Scientist: How does this starting minibinder sit on its target, a DNA-binding protein from Fusobacterium?

The target is: MDNKNKRSGRKTGKITVGMNHEEYIFYKLSRLSKVDKKLARAMVRDLGVWTSPKKAAAYLTKYVSTIYEKINSKEIFAKKVGNKYLILTESLVLLLEGIDN

The starting design is: VKEDEEERKELEELFKEARRSFIDFLEEAAEDFRRENPGASDAEFYRLYRKDIEELYTQSYRLAKYYLGRIRAEAEEEREQKKRKKKKKKKQ

Predicted complex (target, then binder):
């Protein structure tokens, strides 16, 4: 039950210090659980590798404004050309971490 | 074994489709640009956003590199664990 003994009592430090946005996102993606990796794969199958804010919002049952907020807060990964965004679909799974907990 | 290969082929096809869809995305973005800037050309759009467009294509390459890096990291963790076991044996 309590595997936290090694992690909570003897953490050696945070390895995310000094990471840029891209590095941080891919670090988080590399640490996804098996369940979250399967969920991410299903999202990619349904939405493609890259998706739009509108499609992401509809898929996650969120307001489009919420998706834009997450892009601006750098909680998900997106690219912008002109006034249009492409979101890395896999990074959307990071918005669901709290839900599965 | 065969199921893993099928999943890898599916992933490769998804990345191929992602690169093809970039053209559609860029055409839409150029269309929006011309709508917001009457008289502007597509050539002007591509020149103005050249670096962002180049970064978009580079990200597909970086994503593939990320998957390779994960495979390498998992192999390295296995080697580290084997090294730790051998080190413990030698000290005894």
């Amino acid at each position: 039950m309590d595997n936290k003994n090694k992690r909570s009592g003897r953490k050696t430090g945070k390895i995310t210090v000094g990471m840029n946005h891209e590095e941080y996102i891919f670090y988080k993606l590399s640490r996804l659980s098996k369940v979250d990796k399967k969920l991410a794969r299903a999202m990619v199958r349904d939405l493609g590798v890259w998706t739009s804010p509108k499609k992401a919002a509809a898929y996650l049952t969120k307001y489009v404004s919420t998706i834009y907020e997450k892009i601006n807060s750098k909680e998900i990964f997106a690219k912008k050309v002109g006034n249009k965004y492409l979101i890395l679909t896999e990074s959307l799974v990071l918005l669901l971490e709290g839900i599965d907990n | 074994v065969k199921e893993d290969e099928e999943e890898r082929k599916e992933l490769e096809e998804l990345f191929k489709e992602a690169r093809r869809s970039f053209i559609d995305f860029l055409e839409e973005a150029a269309e929006d640009f011309r709508r917001e800037n009457p008289g502007a050309s597509d050539a002007e759009f591509y020149r103005l956003y050249r670096k962002d467009i180049e970064e978009l294509y580079t990200q597909s390459y970086r994503l593939a590199k990320y998957y390779l890096g994960r495979i390498r990291a998992e192999a390295e963790e296995e080697r580290e664990q084997k090294k730790r076991k051998k080190k413990k044996k030698k000290k005894q």

Colleague: Every structure and binding effect here is inferred by computation, not observed. Two binder helices lie against the target. On the first, Phe22 and Phe25 cover target Leu86, and Asp32 pairs with target Lys84. On the second, Leu56 touches target Lys79 and Leu86, while Gln59 and Arg62 reach target Glu22.

Scientist: Assess whether editing the binder's leucine 56 to phenylalanine damages binding.

Colleague: It does; predicted binding suffers badly. No reliable bound arrangement emerges, so I can only infer that the ring fits poorly where leucine meets target Lys79 and Leu86. The starting design remains the current lead.

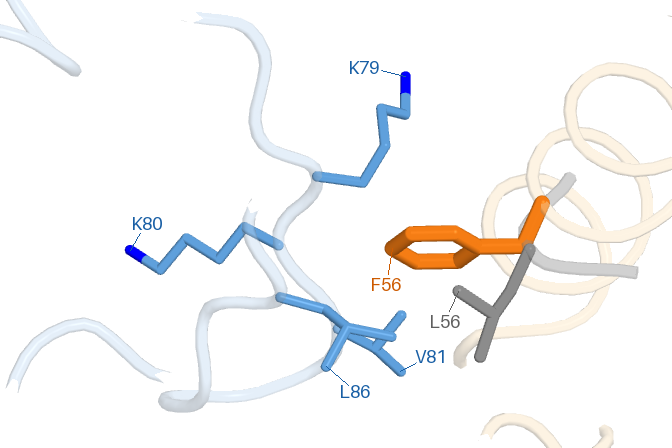
Leucine 56 to phenylalanine, with the old side chain gray, the new one orange, and target Lys79, Val81 and Leu86 blue. These views use one predicted model apiece and draw its polar contacts as dashes; the discussion ignores those that don't recur across predictions.

Scientist: Is the glutamate 55 to aspartate design worse than the current lead?

Colleague: No, it's predicted to bind better, and it takes over. Both acids form a salt bridge with target Lys79, though aspartate no longer rests against it. The shorter chain may give up less freedom in making that pair.

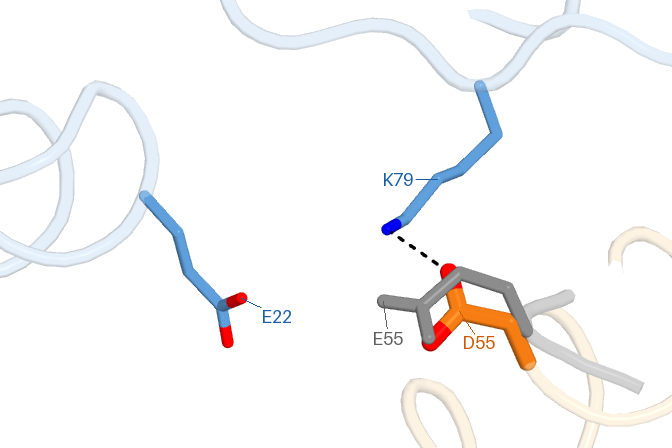
Glutamate 55 to aspartate, with target Glu22 and Lys79.

Scientist: Would leucine 56 to methionine be a step backward?

Colleague: Yes, modelled binding worsens sharply, so leucine stays. Methionine keeps the contacts with target Trp50, Lys79 and Leu86, and binder Ser60 gains a hydrogen bond to Trp50. But binder Phe22 and Leu26 lose target Trp50 and Val81 respectively, suggesting disturbed packing nearby.

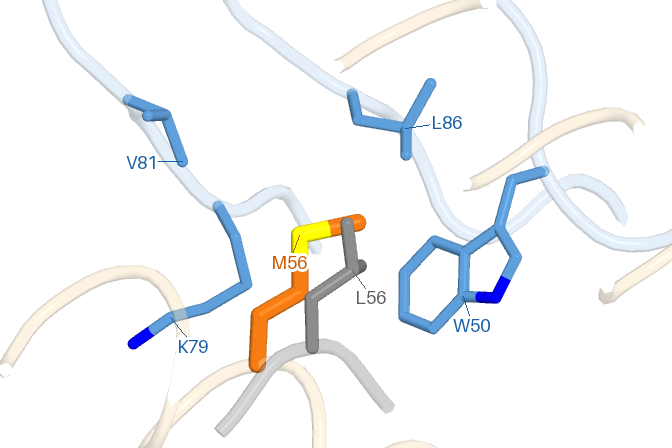
Leucine 56 to methionine, with target Trp50, Lys79 and Leu86.

Scientist: Does glutamine 59 to valine weaken or strengthen binding?

Colleague: It weakens predicted binding and is set aside. Valine still touches target Trp50 and trades Lys79 for Phe77, but cannot make glutamine's hydrogen bond to target Glu22, which may be the cost in this design.

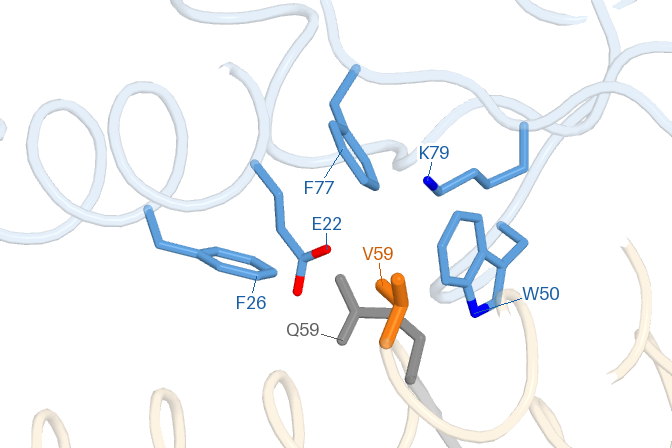
Glutamine 59 to valine, with target Glu22, Trp50 and Phe77.

Scientist: Assess whether glutamate 10 to methionine, with alanine 18 to valine, damages binding.

Colleague: It does; computed binding suffers, and neither is kept. Position 10 loses its salt bridge to target Arg45, while valine touches target Val49 as alanine does. The lost charge or the added bulk could be responsible.

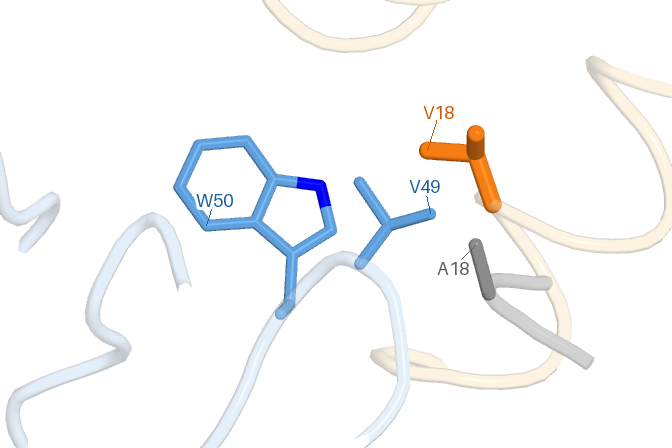
Alanine 18 to valine, with target Val49 and Trp50.

Scientist: Is a design with aspartate 32 to threonine and tyrosine 67 to phenylalanine worse than the current lead?

Colleague: Yes, it's predicted to be far worse, with no dependable placement, so both are dropped. The edits remove the charge that pairs with target Lys84 and the hydroxyl that bonds to target Glu90. Either loss might matter.

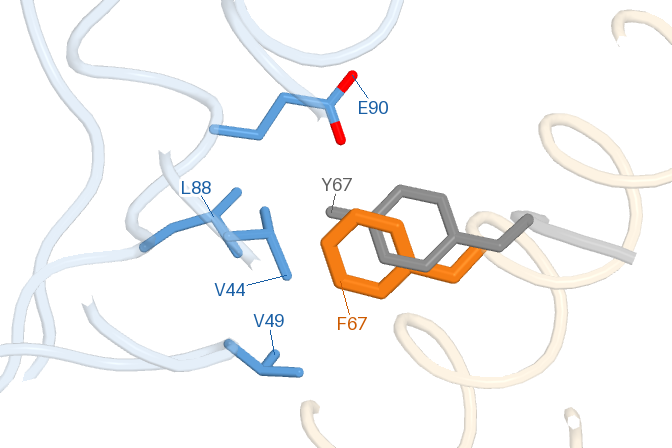
Tyrosine 67 to phenylalanine, with target Leu88 and Glu90.

Scientist: Would phenylalanine 25 to tyrosine, with tyrosine 66 to phenylalanine, be a step backward?

Colleague: No, a predicted step forward, and both join the current lead. Tyr25 keeps target Lys84 and Leu86, reaches Ser52 and hydrogen-bonds to the target's Tyr85 backbone. Phe66 settles against target Phe26, Leu29 and Ser30, where tyrosine only grazes the surface. Binder Ser21 also gains a bond to the target's Trp50 backbone. Neither edit can take sole credit.

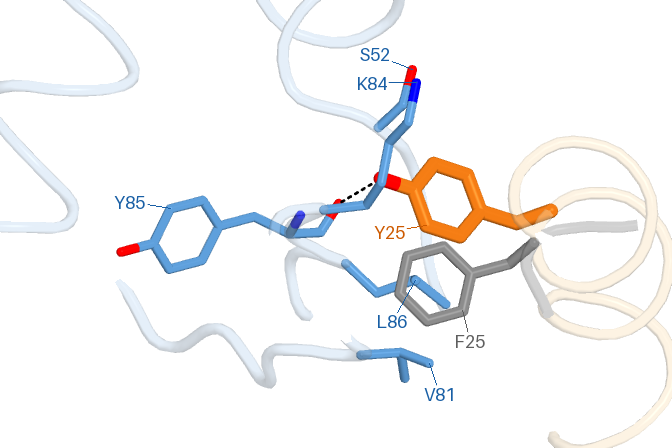
Phenylalanine 25 to tyrosine, with target Ser52, Lys84, Tyr85 and Leu86.

Scientist: Does aspartate 55 to glutamate, with glutamate 74 to tyrosine, weaken or strengthen binding?

Colleague: It greatly weakens modelled binding, leaving no trustworthy complex, and neither stays. Glu74 forms salt bridges with target Lys37 and Arg41, which neutral tyrosine cannot. Since the starting design accommodates Glu55, I suspect position 74, though it isn't isolated.

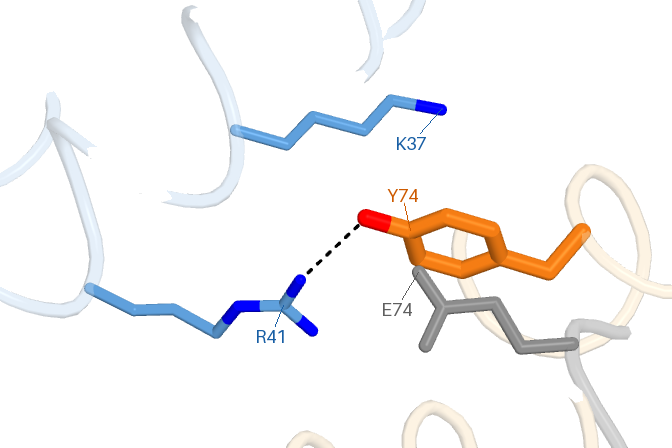
Glutamate 74 to tyrosine, with target Lys37 and Arg41.

Scientist: Assess whether alanine 18 to leucine damages binding.

Colleague: It does, severely in the prediction, so alanine stays. Leucine still meets target Val49, but binder Ser21, Ser60 and Leu63 lose contacts with target Gly48, Trp50 and Val49 respectively. Extra bulk may push this loop away, which would also fit the design with Val18.

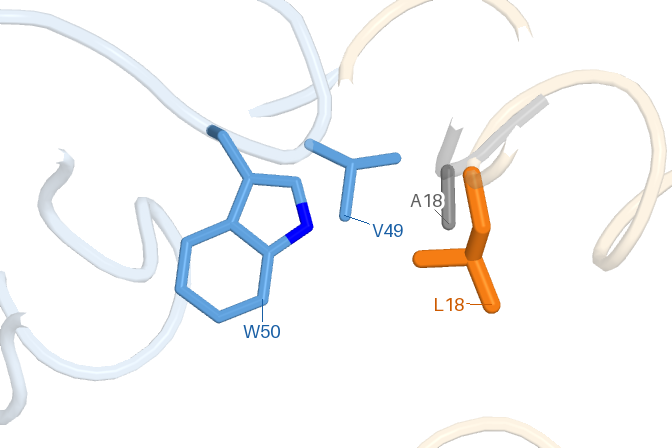
Alanine 18 to leucine, with target Val49 and Trp50.

Scientist: Is the serine 21 to threonine design worse than the current lead?

Colleague: Yes, computed binding is far worse, and serine remains. Serine nestles against target Gly48 and Val49 and bonds to the Trp50 backbone; threonine only leans on Trp50. Its extra methyl probably keeps the hydroxyl out of position.

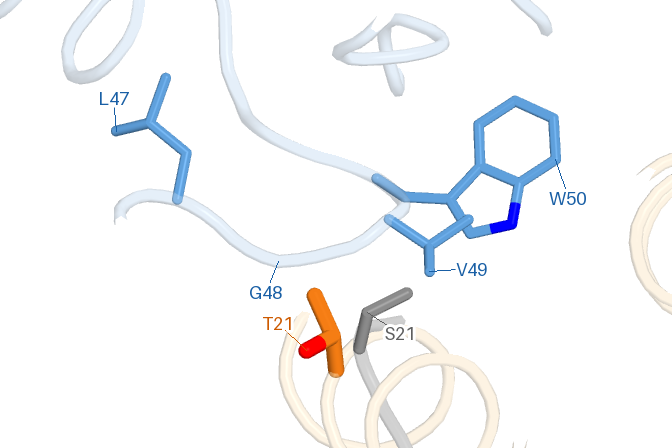
Serine 21 to threonine, with target Gly48, Val49 and Trp50.

Scientist: Would tyrosine 49 to asparagine, with glutamine 59 to valine, be a step backward?

Colleague: No, a modelled step forward, and this becomes the current lead. Where tyrosine simply touches target Gly82, asparagine bonds to its backbone and contacts Val81. Binder Val59 keeps target Trp50 and Phe77 but gives up Glu22 and Lys79. Valine alone hurts an earlier design, so asparagine may supply the gain, but the surrounding sequence differs too.

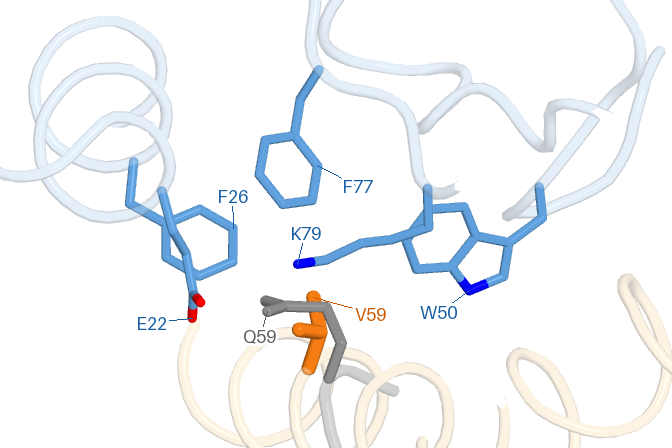
Glutamine 59 to valine, with target Glu22, Trp50, Phe77 and Lys79.

Scientist: Does phenylalanine 22 to isoleucine, with glutamate 74 to arginine, weaken or strengthen binding?

Colleague: It weakens predicted binding greatly; both are discarded. Isoleucine holds target Trp50 but loses Leu86. Arginine forfeits the salt bridge to target Arg41 and finds no lasting partner. Reduced packing and reversed charge could both contribute.

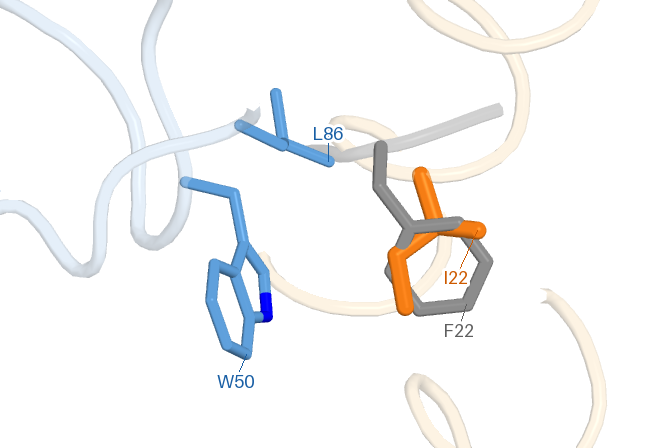
Phenylalanine 22 to isoleucine, with target Trp50 and Leu86.

Scientist: Assess whether leucine 56 to methionine damages binding in the current lead.

Colleague: It does; expected binding again suffers badly, so leucine stays. Contacts with target Trp50, Lys79 and Leu86 persist, but binder Phe22 and Leu63 lose target Leu86 and Leu88 respectively. The longer chain may shift how the helices sit.

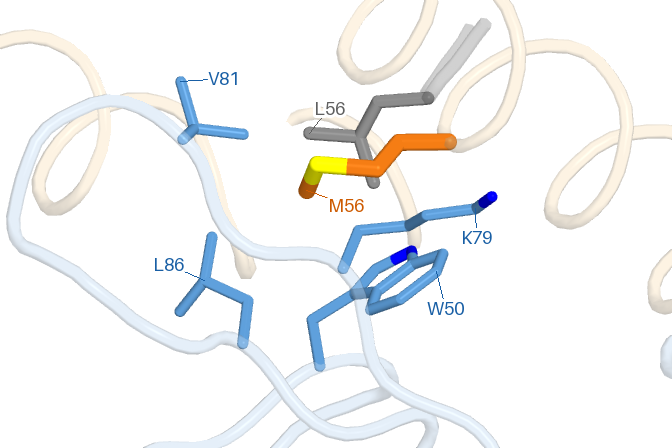
Leucine 56 to methionine, with target Trp50, Lys79, Val81 and Leu86.

Scientist: Is a design with leucine 56 to isoleucine and phenylalanine 66 to tryptophan worse than the current lead?

Colleague: Yes, it's predicted to be worse, and neither carries forward. Isoleucine, which branches nearer the backbone, loses target Leu86. Tryptophan keeps target Leu29 and Ser30 and adds Glu90, while binder Arg70 loses its bond to the Leu29 backbone. Either new shape could be at fault.

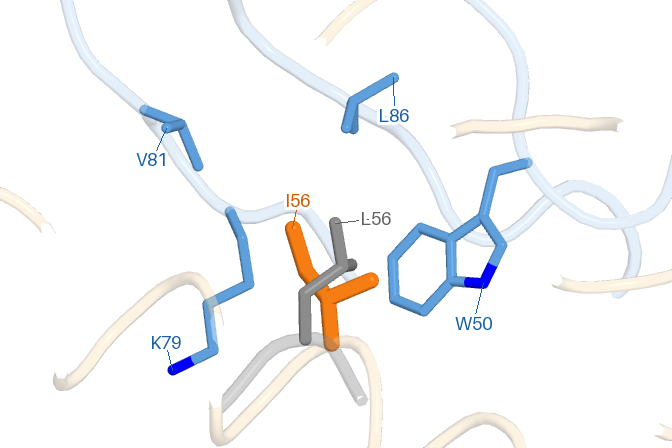
Leucine 56 to isoleucine, with target Trp50, Lys79 and Leu86.

Scientist: Would alanine 29 to serine be a step backward?

Colleague: No, the prediction is more like standing still, and the current lead keeps alanine. Both small side chains lie against target Lys84, and the hydroxyl seems to add little.

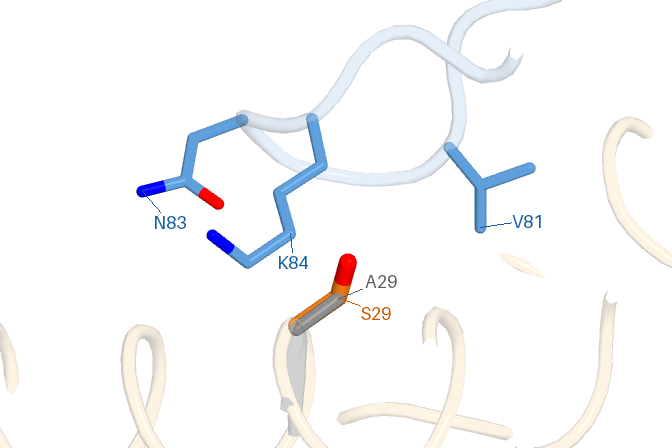
Alanine 29 to serine, with target Val81, Asn83 and Lys84.

Scientist: Does phenylalanine 45 to isoleucine weaken or strengthen binding?

Colleague: It sharply weakens computed binding, so phenylalanine stays. The ring touches target Val81 and might also brace the binder's helices, but the isoleucine design has no credible bound structure to explain the loss.

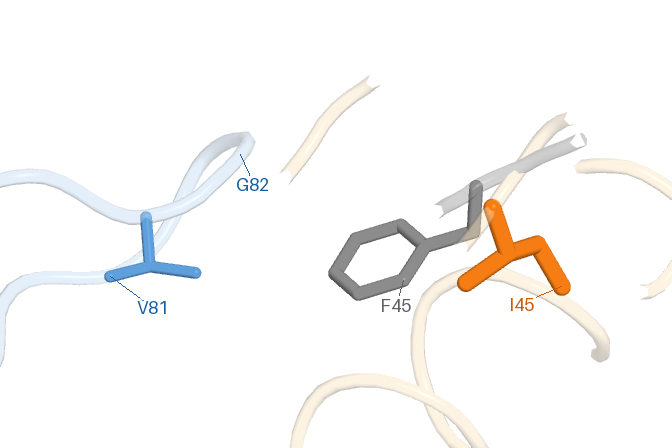
Phenylalanine 45 to isoleucine, with target Val81 and Gly82.

Scientist: Assess whether leucine 56 to phenylalanine damages binding in the current lead.

Colleague: It does; modelled binding suffers heavily, and leucine is retained. The ring meets target Trp50, Lys79 and Leu86 as leucine does, but binder Phe22 loses Trp50. Crowding is plausible, though the contacts hardly explain so large a drop.

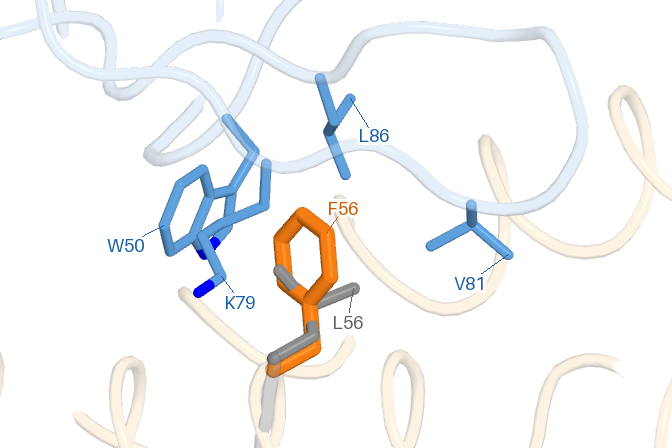
Leucine 56 to phenylalanine, with target Trp50, Lys79 and Leu86.

Scientist: Is the threonine 58 to arginine design worse than the current lead?

Colleague: No, it's predicted to bind better, and the edit is kept. Threonine makes no consistent target contact, whereas arginine is long enough to form a salt bridge with target Glu22. That apparently outweighs sitting near the positive charge of target Lys79.

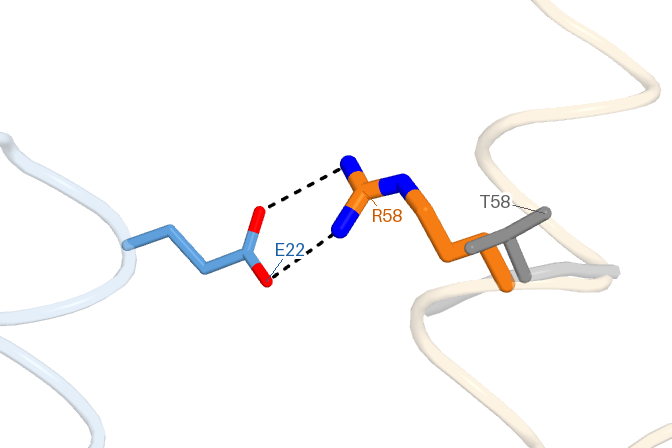
Threonine 58 to arginine, with target Glu22.

Scientist: Which design is best overall?

Colleague: That one, combining Tyr25, Asn49, Asp55, Arg58, Val59 and Phe66. It has a confidently modelled interface and is predicted to bind far better than the start.

Its sequence is: VKEDEEERKELEELFKEARRSFIDYLEEAAEDFRRENPGASDAEFYRLNRKDIEDLYRVSYRLAKFYLGRIRAEAEEEREQKKRKKKKKKKQ

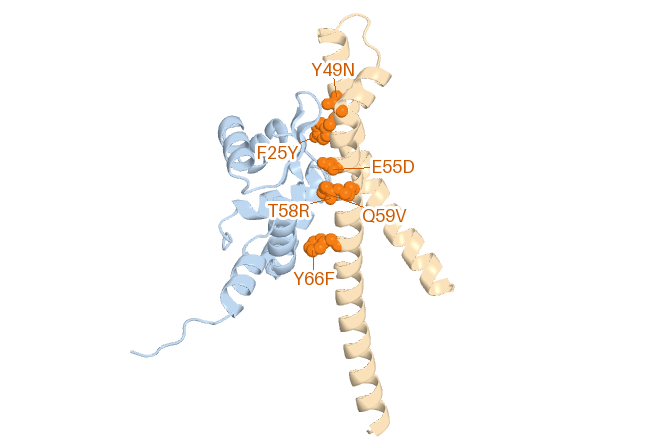
The final complex, with the target pale blue, the binder pale orange and side chains that differ from the start as orange spheres.

Scientist: So what does this target want from a binder?

Colleague: The predictions favor closely fitted nonpolar side chains over the target's Trp50, Val81 and Leu86. In the binder, that means leucine at 56 and keeping phenylalanine at 45 and probably 22. Against the target's Gly48 to Trp50 loop, they favor small residues: alanine at 18 and serine at 21.

Around that core, they favor complementary charges: aspartate at 55 for target Lys79, arginine at 58 for target Glu22, and probably acids at 32 and 74 for target Lys84 and Arg41. Backbone hydrogen bonds from binder Tyr25 and Asn49, and nonpolar contacts from Phe66 and Val59, are supported only as paired edits.

They disfavor bulk at 18 or 21, reshaping Leu56, and probably removing paired charges. Even an edit that keeps its own contacts can cost its neighbors theirs.